# Side-chain substitutions in a nanobody against an HxlR-type helix-turn-helix protein

A helical surface that mixes nonpolar and charged groups poses a double problem: a binder must cover the former without depriving the latter of polar partners. The target here, an HTH hxlR-type domain-containing protein from Actinomycetes, presented such a surface to a nanobody (VHH). All structures and binding outcomes were computed, and none was measured.

Target sequence: MAGACPSRAVLEHVTSKWGSLTLTALSSEPARFGELRRTIGGISEKMLSQTLKSLESDGLVDRRVQSTTPLHVDYALTPSGQTVAQAVRTLVLAVYDVMPEVLKVADSA

Starting nanobody: QVQLVESGGGLVQAGGSLRLSCAASGITFSDYAMAWYRQDPGKQRALVARIGFLGVTIYDDSVKGRFTISRDNAKNTVHLQMNSLKPEDTAVYYCNAAGILGLPEYWGQGTQVTVSS

Predicted structure:
Amino acid sequence: MAGACPSRAVLEHVTSKWGSLTLTALSSEPARFGELRRTIGGISEKMLSQTLKSLESDGLVDRRVQSTTPLHVDYALTPSGQTVAQAVRTLVLAVYDVMPEVLKVADSA
Amino acid sequence: QVQLVESGGGLVQAGGSLRLSCAASGITFSDYAMAWYRQDPGKQRALVARIGFLGVTIYDDSVKGRFTISRDNAKNTVHLQMNSLKPEDTAVYYCNAAGILGLPEYWGQGTQVTVSS
Repeated sequence: MAGACPSRAVLEHVTSKWGSLTLTALSSEPARFGELRRTIGGISEKMLSQTLKSLESDGLVDRRVQSTTPLHVDYALTPSGQTVAQAVRTLVLAVYDVMPEVLKVADSA
Repeated sequence: QVQLVESGGGLVQAGGSLRLSCAASGITFSDYAMAWYRQDPGKQRALVARIGFLGVTIYDDSVKGRFTISRDNAKNTVHLQMNSLKPEDTAVYYCNAAGILGLPEYWGQGTQVTVSS
């Protein structure tokens, strides 16, 4: 991959700590901001908002205004987002699967 | 309600086999790593075998080559095939489910395995 190409920036967004977890959380179904925050333990409102804006700017997530009185907004994967999230979810689950072994190595270092 | 229901325990002669089963309900099974733990009287529960979300398995050294963990996501079940059983395998065995992304951990009621010499 070329070092300065736009694909590297998107790759960084989707493989980031919060980007990967947000895509994973949305891979099942659309979700509201509060639902995402509860699902992704430890994420602040600021970090989730920044992450969602980044993914929306990449064309991977749609922010959908369902009503304005009261304001109801949810987030859903675009078709491109579904493709990327499928791969990212697999990566996240693979990490979770190997964590016991990773922790053994860390304890021995 | 989330339930993990173990079955297949019992009394068996040394060298024999048992197959433990754990049926899960009330969860999206593919969102959980599944495990079997054992508990000896007066001790903490110890991992025996784990099968992850993508099927990666981990075994305690004492059971490697003798026990096999498997999962059937279509039937929401996890199994522990216990071969070449030894008296030191005697314990209560618990089914465990641990989720991703802050999902709660669940435990079964336990099933007794007793291996006589």

Residues were numbered sequentially along each chain, without an antibody numbering scheme. In the starting model, the binder's CDR2 lay against target L93, A94, Y96, D97 and P100, with backbone hydrogen bonds to D97. CDR3 shared target L93 and Y96 and extended to L21, T24, A25 and T39. In CDR1, D31 formed a salt bridge with target R89. All substitutions were in the binder, and each variant was built from and compared with the working design, the best up to that point.

## F53M/G55P

In CDR2, F53 rested against target L93, Y96 and D97, and the backbones of F53 and G55 hydrogen-bonded to D97. F53M/G55P was predicted to bind far worse, and no reliable complex emerged. Proline lacks an amide hydrogen and may have distorted the loop, although loss of the aromatic ring could also have contributed.

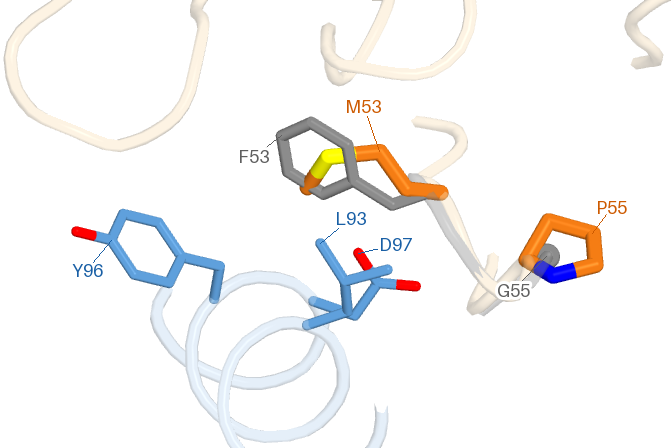
F53M/G55P beside target L93, Y96 and D97, with old side chains gray, new ones orange and target residues blue. These views use one predicted model apiece and draw its polar contacts as dashes; the discussion ignores those that don't recur across predictions.

## L54R/V56R

L54R/V56R replaced the CDR2 leucine that covered target L93, A94 and D97 and the valine that touched D97. Predicted binding fell sharply, and the binder could not be placed with confidence. Despite the nearby acid, long cationic side chains probably suited this partly nonpolar patch poorly.

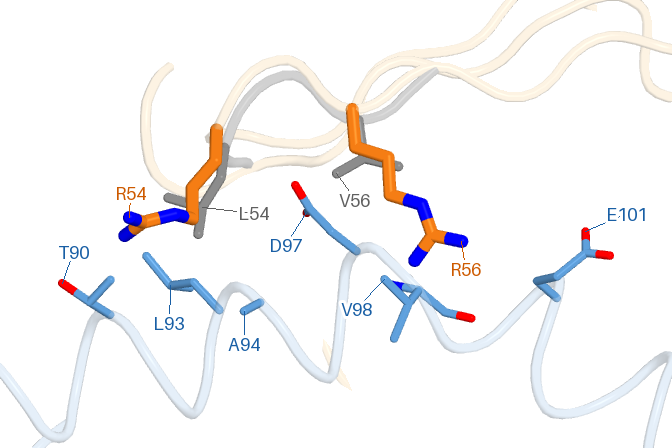
L54R/V56R laid onto the earlier design's pose, near target L93, A94, D97 and E101.

## I58Y/I100L

I58Y/I100L altered a CDR2 contact with target P100 and a CDR3 contact with target L93 and Y96. The variant was predicted to bind better and became the working design. Y58 reached target E101 as well as P100, L100 kept the isoleucine's partners, and framework D61 gained a salt bridge to target K104. A ring may have covered the proline more fully, but neither substitution was tested alone.

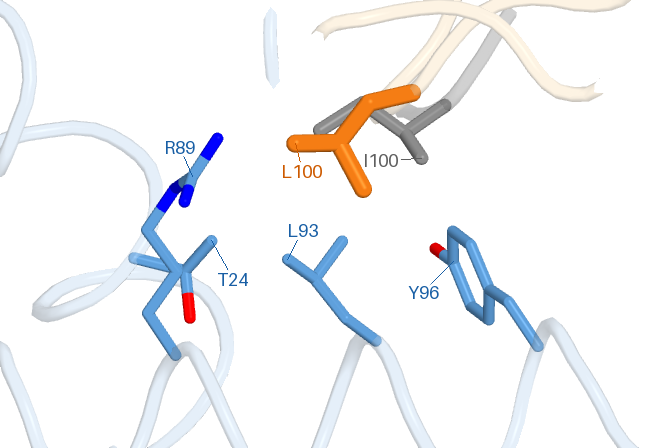
I100L among target T24, R89, L93 and Y96.

## G52Y/F53W

G52Y/F53W enlarged adjacent CDR2 residues: G52, which grazed target D97, and F53, which lay on target L93, Y96 and D97. The pair was predicted to bind much worse. No trustworthy pose was obtained, possibly because the added bulk kept the loop from settling against the helix.

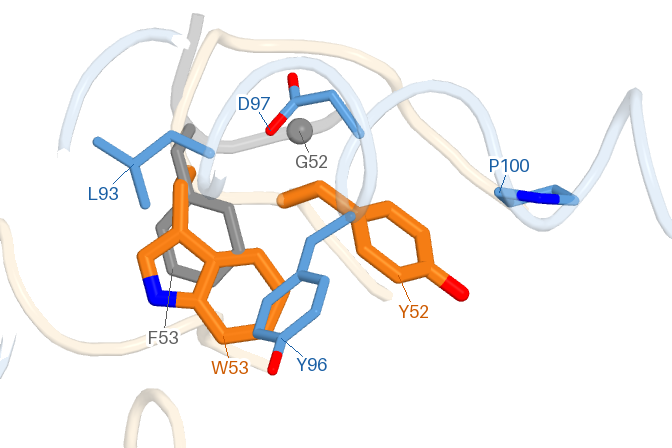
G52Y/F53W with target L93, Y96, D97 and P100.

## G102N

G102N added an amide side chain to a CDR3 position that had only brushed target T39. Predicted binding improved, and the substitution was carried forward. N102 hydrogen-bonded to the backbone of target R38, paired backbone to backbone with T39, and lay against T39 and G41. Nearby, binder L100 reached target T24, while binder L101 gained contact with target L21 and a backbone hydrogen bond to Y96. Asparagine probably anchored CDR3 by satisfying exposed backbone groups at the end of a target helix.

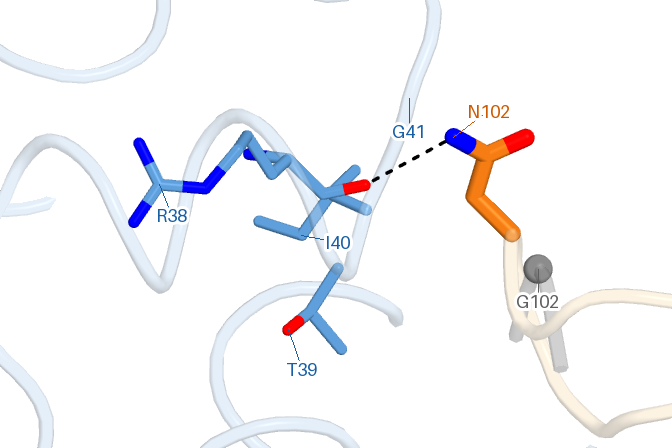
G102N beside target R38, T39, I40 and G41.

## G55F/Y58F

Before the CDR2 change G55F/Y58F, the G55 backbone bonded to target D97 and Y58 touched target P100 and E101. The variant was predicted to bind about equally well and was not adopted. F55 only skimmed D97, whereas F58 kept the tyrosine's partners and added target K104. The hydroxyl and the glycine's hydrogen bond both appeared dispensable, unless opposing effects cancelled.

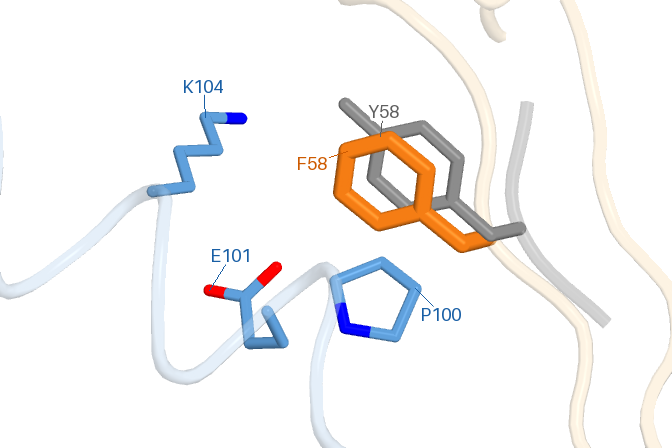
Y58F with target P100, E101 and K104.

## G52N

G52N changed only the CDR2 glycine that lay in marginal contact with target D97. This variant was predicted to bind far worse and had no dependable pose. The position probably lacked room for a side chain, or required a backbone conformation that glycine adopts most easily.

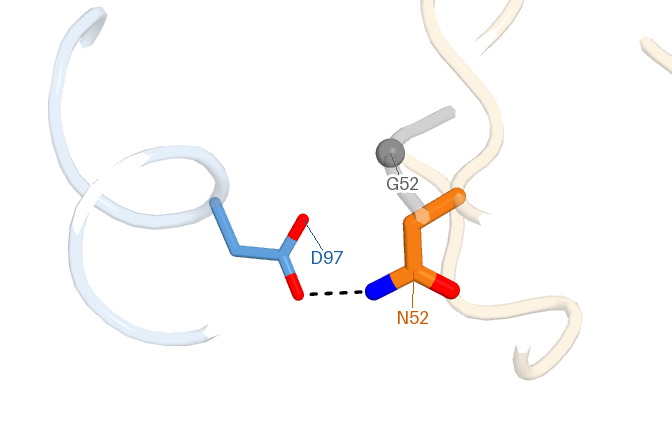
G52N beside target D97.

## L54T

L54T placed a shorter, polar residue where CDR2 covered target L93, A94 and D97. The prediction was for worse binding. T54 kept the backbone hydrogen bond to D97 and also bonded through its side chain, but no longer reached A94. Binder R50 lost contacts with target Y96 and P100, and binder G55 lost its bond to D97. The new polar interaction apparently did not repay the loss of leucine's nonpolar fit.

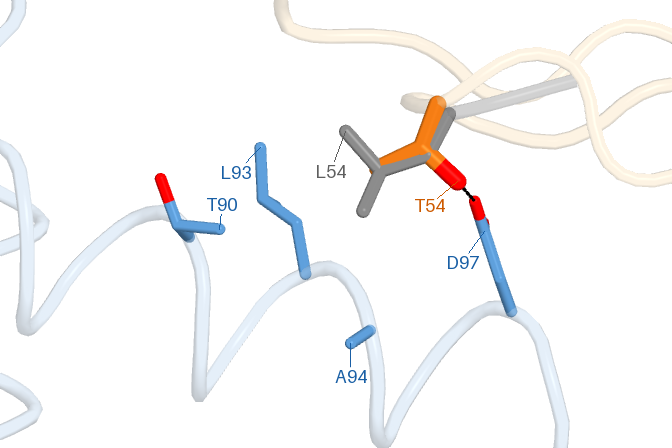
L54T against target T90, L93, A94 and D97.

## L54F/V56I

L54F/V56I enlarged the same leucine, together with the CDR2 valine that touched target D97 and bonded to it through the backbone. Modelled binding was much worse. F54 extended to target T90, but the backbone bonds from binder positions 55 and 56 to D97 disappeared, as did contacts from R50 to target P100 and N102 to target G41. The larger side chains may have shifted the binder out of register.

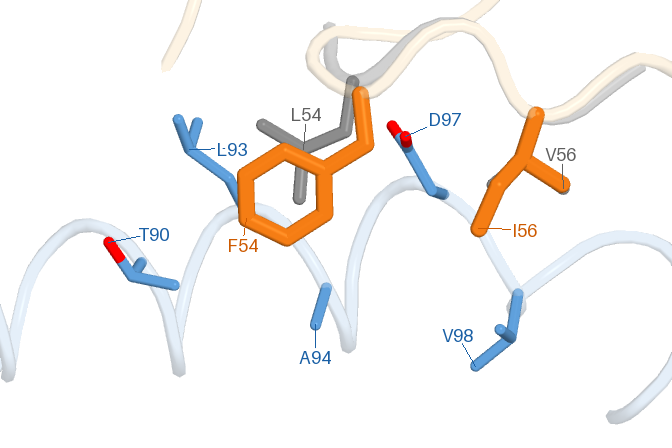
L54F/V56I with target T90, L93, A94, D97 and V98.

## F29V/L103S

F29V/L103S shortened a CDR1 residue and a CDR3 residue, neither of which touched the target consistently. The variant was predicted to bind better, and both substitutions entered the working design. The new residues also stayed off the interface. Framework L47 gained contact with target P100, while the salt bridge from D31 to target R89 was lost, along with F53 packing and V56 hydrogen bonding at target D97. These contacts did not explain the gain.

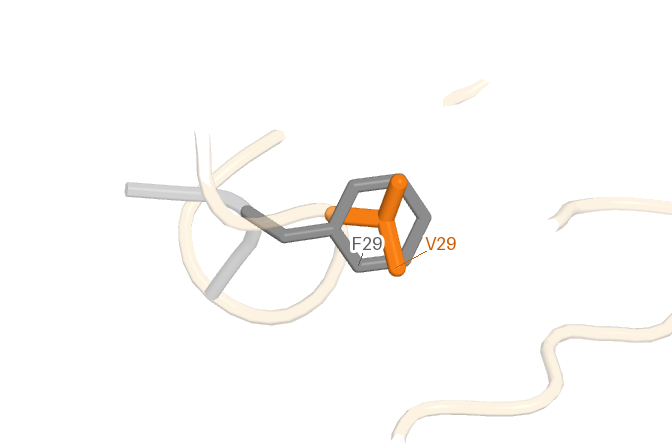
F29V, with the old binder laid onto the new pose and no target residue close enough to draw.

## G52R/L100I

G52R/L100I replaced the CDR2 glycine beside target D97 and the CDR3 leucine on target T24, L93 and Y96. A large drop in predicted binding followed. R52 bonded to the backbone of target D97 and formed a salt bridge with E101, but binder R50 lost its bonds to the backbone of target Y96 and D97, and I100 did not reach T24. A side chain at 52 probably disturbed the seating of CDR2, even while making favorable contacts of its own.

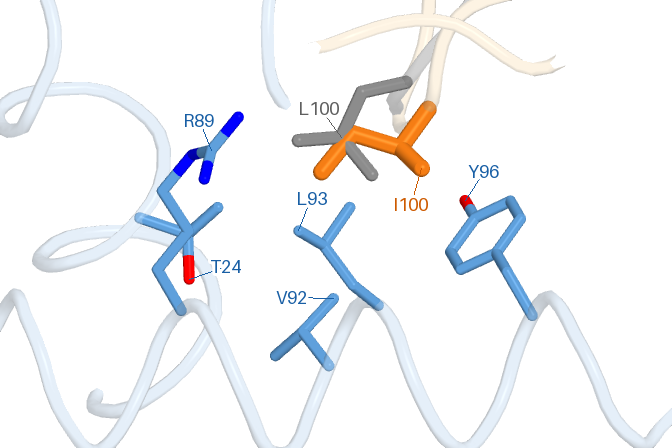
L100I among target T24, R89, V92, L93 and Y96.

## G52M/L101I

G52M/L101I changed that glycine along with CDR3 L101, which contacted target L21, A25 and T39 and made a backbone hydrogen bond to Y96. The combination was predicted to bind far worse. M52 rested on target D97, and binder R50 again lost its bonds to the target backbone. I101 touched only target T39 and I40. Either crowding in CDR2 or a poorly fitting β-branched residue in CDR3 could have been responsible.

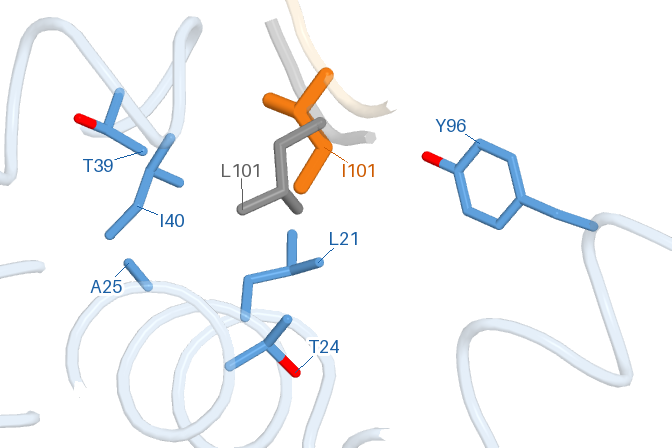
L101I with target L21, T24, A25, T39, I40 and Y96.

## Y58V

Y58V exchanged the CDR2 ring lying on target P100 for a small branched side chain. The variant was predicted to bind worse. V58 still touched the proline, but framework L47 no longer did. Given the earlier tolerance of phenylalanine, this suggested that a broad aromatic face suited the proline ring better than an aliphatic group.

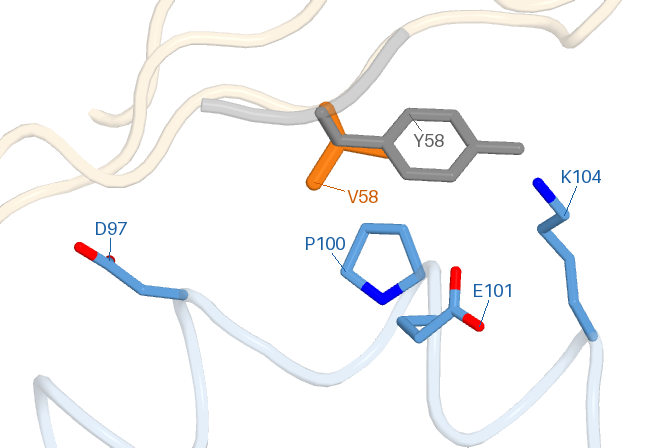
Y58V near target D97, P100, E101 and K104.

## L101G/N102S

L101G/N102S trimmed CDR3, where L101 met target L21, A25 and T39 and N102 engaged target R38, T39 and G41. Predicted binding was far poorer. G101 retained only the backbone bond to target Y96, S102 made glancing contact with target I40 and G41, and binder L100 lost target T24. Removing nonpolar bulk and polar anchoring together probably loosened the loop.

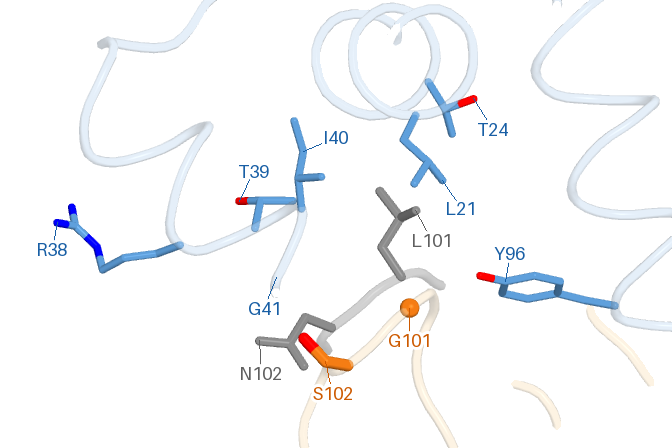
L101G/N102S with target L21, T24, R38, T39, I40, G41 and Y96.

## G55Y

G55Y put a ring on the CDR2 residue whose backbone bonded to target D97. Predicted binding was essentially unchanged, and the working design kept glycine. Y55 scarcely met D97, and binder N102 lost its packing against target T39. Like phenylalanine, tyrosine was presumably accommodated because it pointed away from the target.

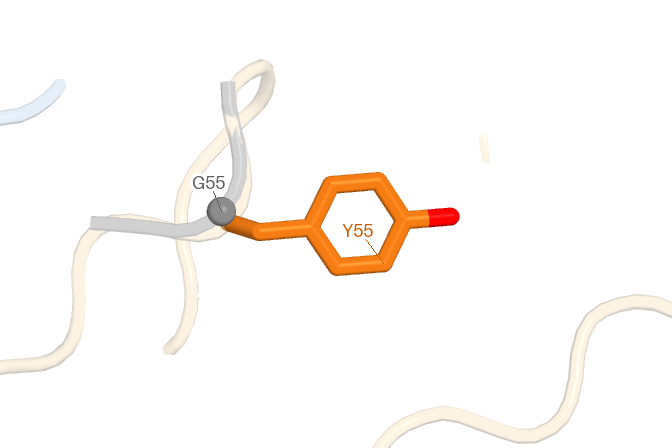
G55Y, with no target residue close enough to draw.

## L100I/N102G

L100I/N102G restored the starting residues at CDR3 positions that touched target T24, L93 and Y96 and target R38, T39 and G41, respectively. The reversion was predicted to bind worse. I100 lost T24, and G102 kept only a faint contact with T39. This agreed with the benefit of G102N alone, but left the separate contribution of leucine unresolved.

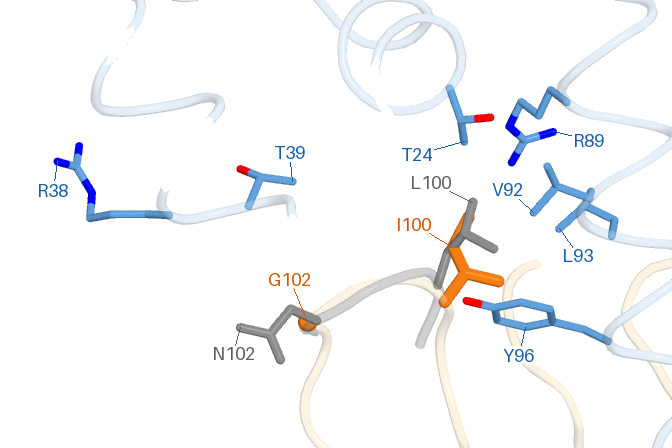
L100I/N102G near target T24, R38, T39, L93 and Y96.

## T28D

T28D introduced a negative charge at a CDR1 position with no persistent target contact. The variant was predicted to bind neither better nor worse and was set aside. D28 likewise found no steady partner on the target and probably remained in solvent.

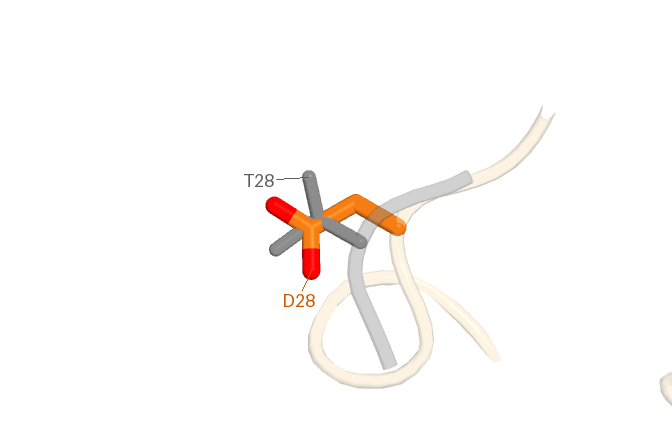
T28D, with no target residue within drawing range.

## R50T/L100S

R50T/L100S shortened CDR2 R50, which bonded to the backbone of target Y96 and D97 and lay on P100, and CDR3 L100, which touched target T24, L93 and Y96. Computed binding worsened. T50 hardly reached P100, and S100 kept only Y96. Binder L47 and L101 also lost target P100 and L21, respectively. The small polar residues probably left the surface poorly covered, though their effects were not separated.

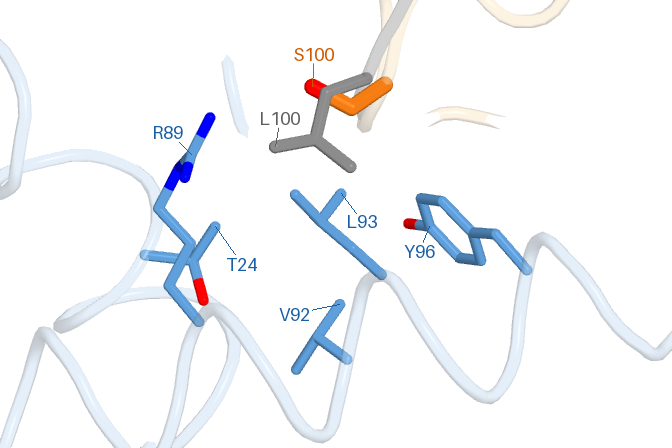
L100S among target T24, R89, V92, L93 and Y96.

## R50F/V56I

R50F/V56I replaced the same arginine and the CDR2 valine resting on target D97. The variant was predicted to bind about as well as the working design and was not retained. F50 lay against target D97 and P100 without the arginine's hydrogen bonds, I56 stayed on D97, and binder Y58 reached target K104. Aromatic packing may have compensated for the lost polar contacts.

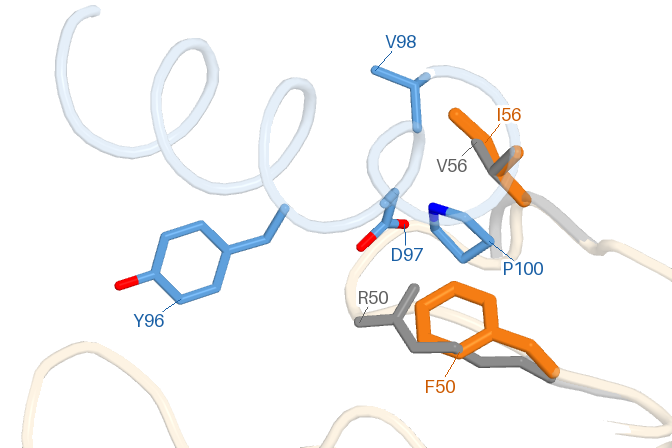
R50F/V56I with target Y96, D97, V98 and P100.

## F29V/I58Y/I100L/G102N/L103S

The best design overall carried F29V/I58Y/I100L/G102N/L103S. It was predicted to bind far better than the starting nanobody, and its interface was modelled with confidence.

Final sequence: QVQLVESGGGLVQAGGSLRLSCAASGITVSDYAMAWYRQDPGKQRALVARIGFLGVTYYDDSVKGRFTISRDNAKNTVHLQMNSLKPEDTAVYYCNAAGLLNSPEYWGQGTQVTVSS

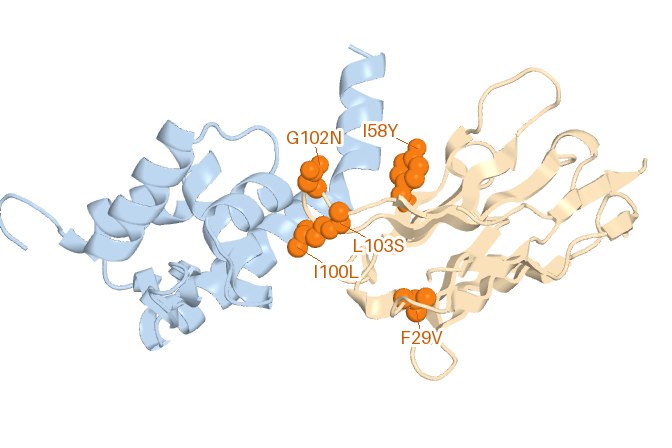
The whole final complex, with the target pale blue, the binder pale orange and side chains that differ from the start as orange spheres.

The predictions favored a binder that held its CDR2 backbone against target D97 and covered the adjacent nonpolar surface. This arrangement went with glycine at binder position 52, followed by F53 and L54 over target L93, A94 and Y96, although F53 was never varied alone. Target P100 appeared best served by an aromatic residue at binder position 58 and a large side chain, arginine or phenylalanine, at 50. Framework L47 and D61 extended this edge of the interface at target P100 and K104.

In CDR3, the predictions favored asparagine at 102, bonded to the target backbone at R38 and T39. Leucines at 100 and 101 spanned target L21, T24, A25, L93 and Y96, though their support came only from paired substitutions. The joint benefit of V29 and S103 remained unexplained, while aspartate at 28 and aromatic residues at 55 were merely tolerated.

The predictions argued most consistently against any side chain at binder position 52. They also disfavored threonine at 54 and valine at 58 and, on the evidence of paired changes, bulky or charged replacements at 54, proline at 55, and shortened side chains at 100 to 102.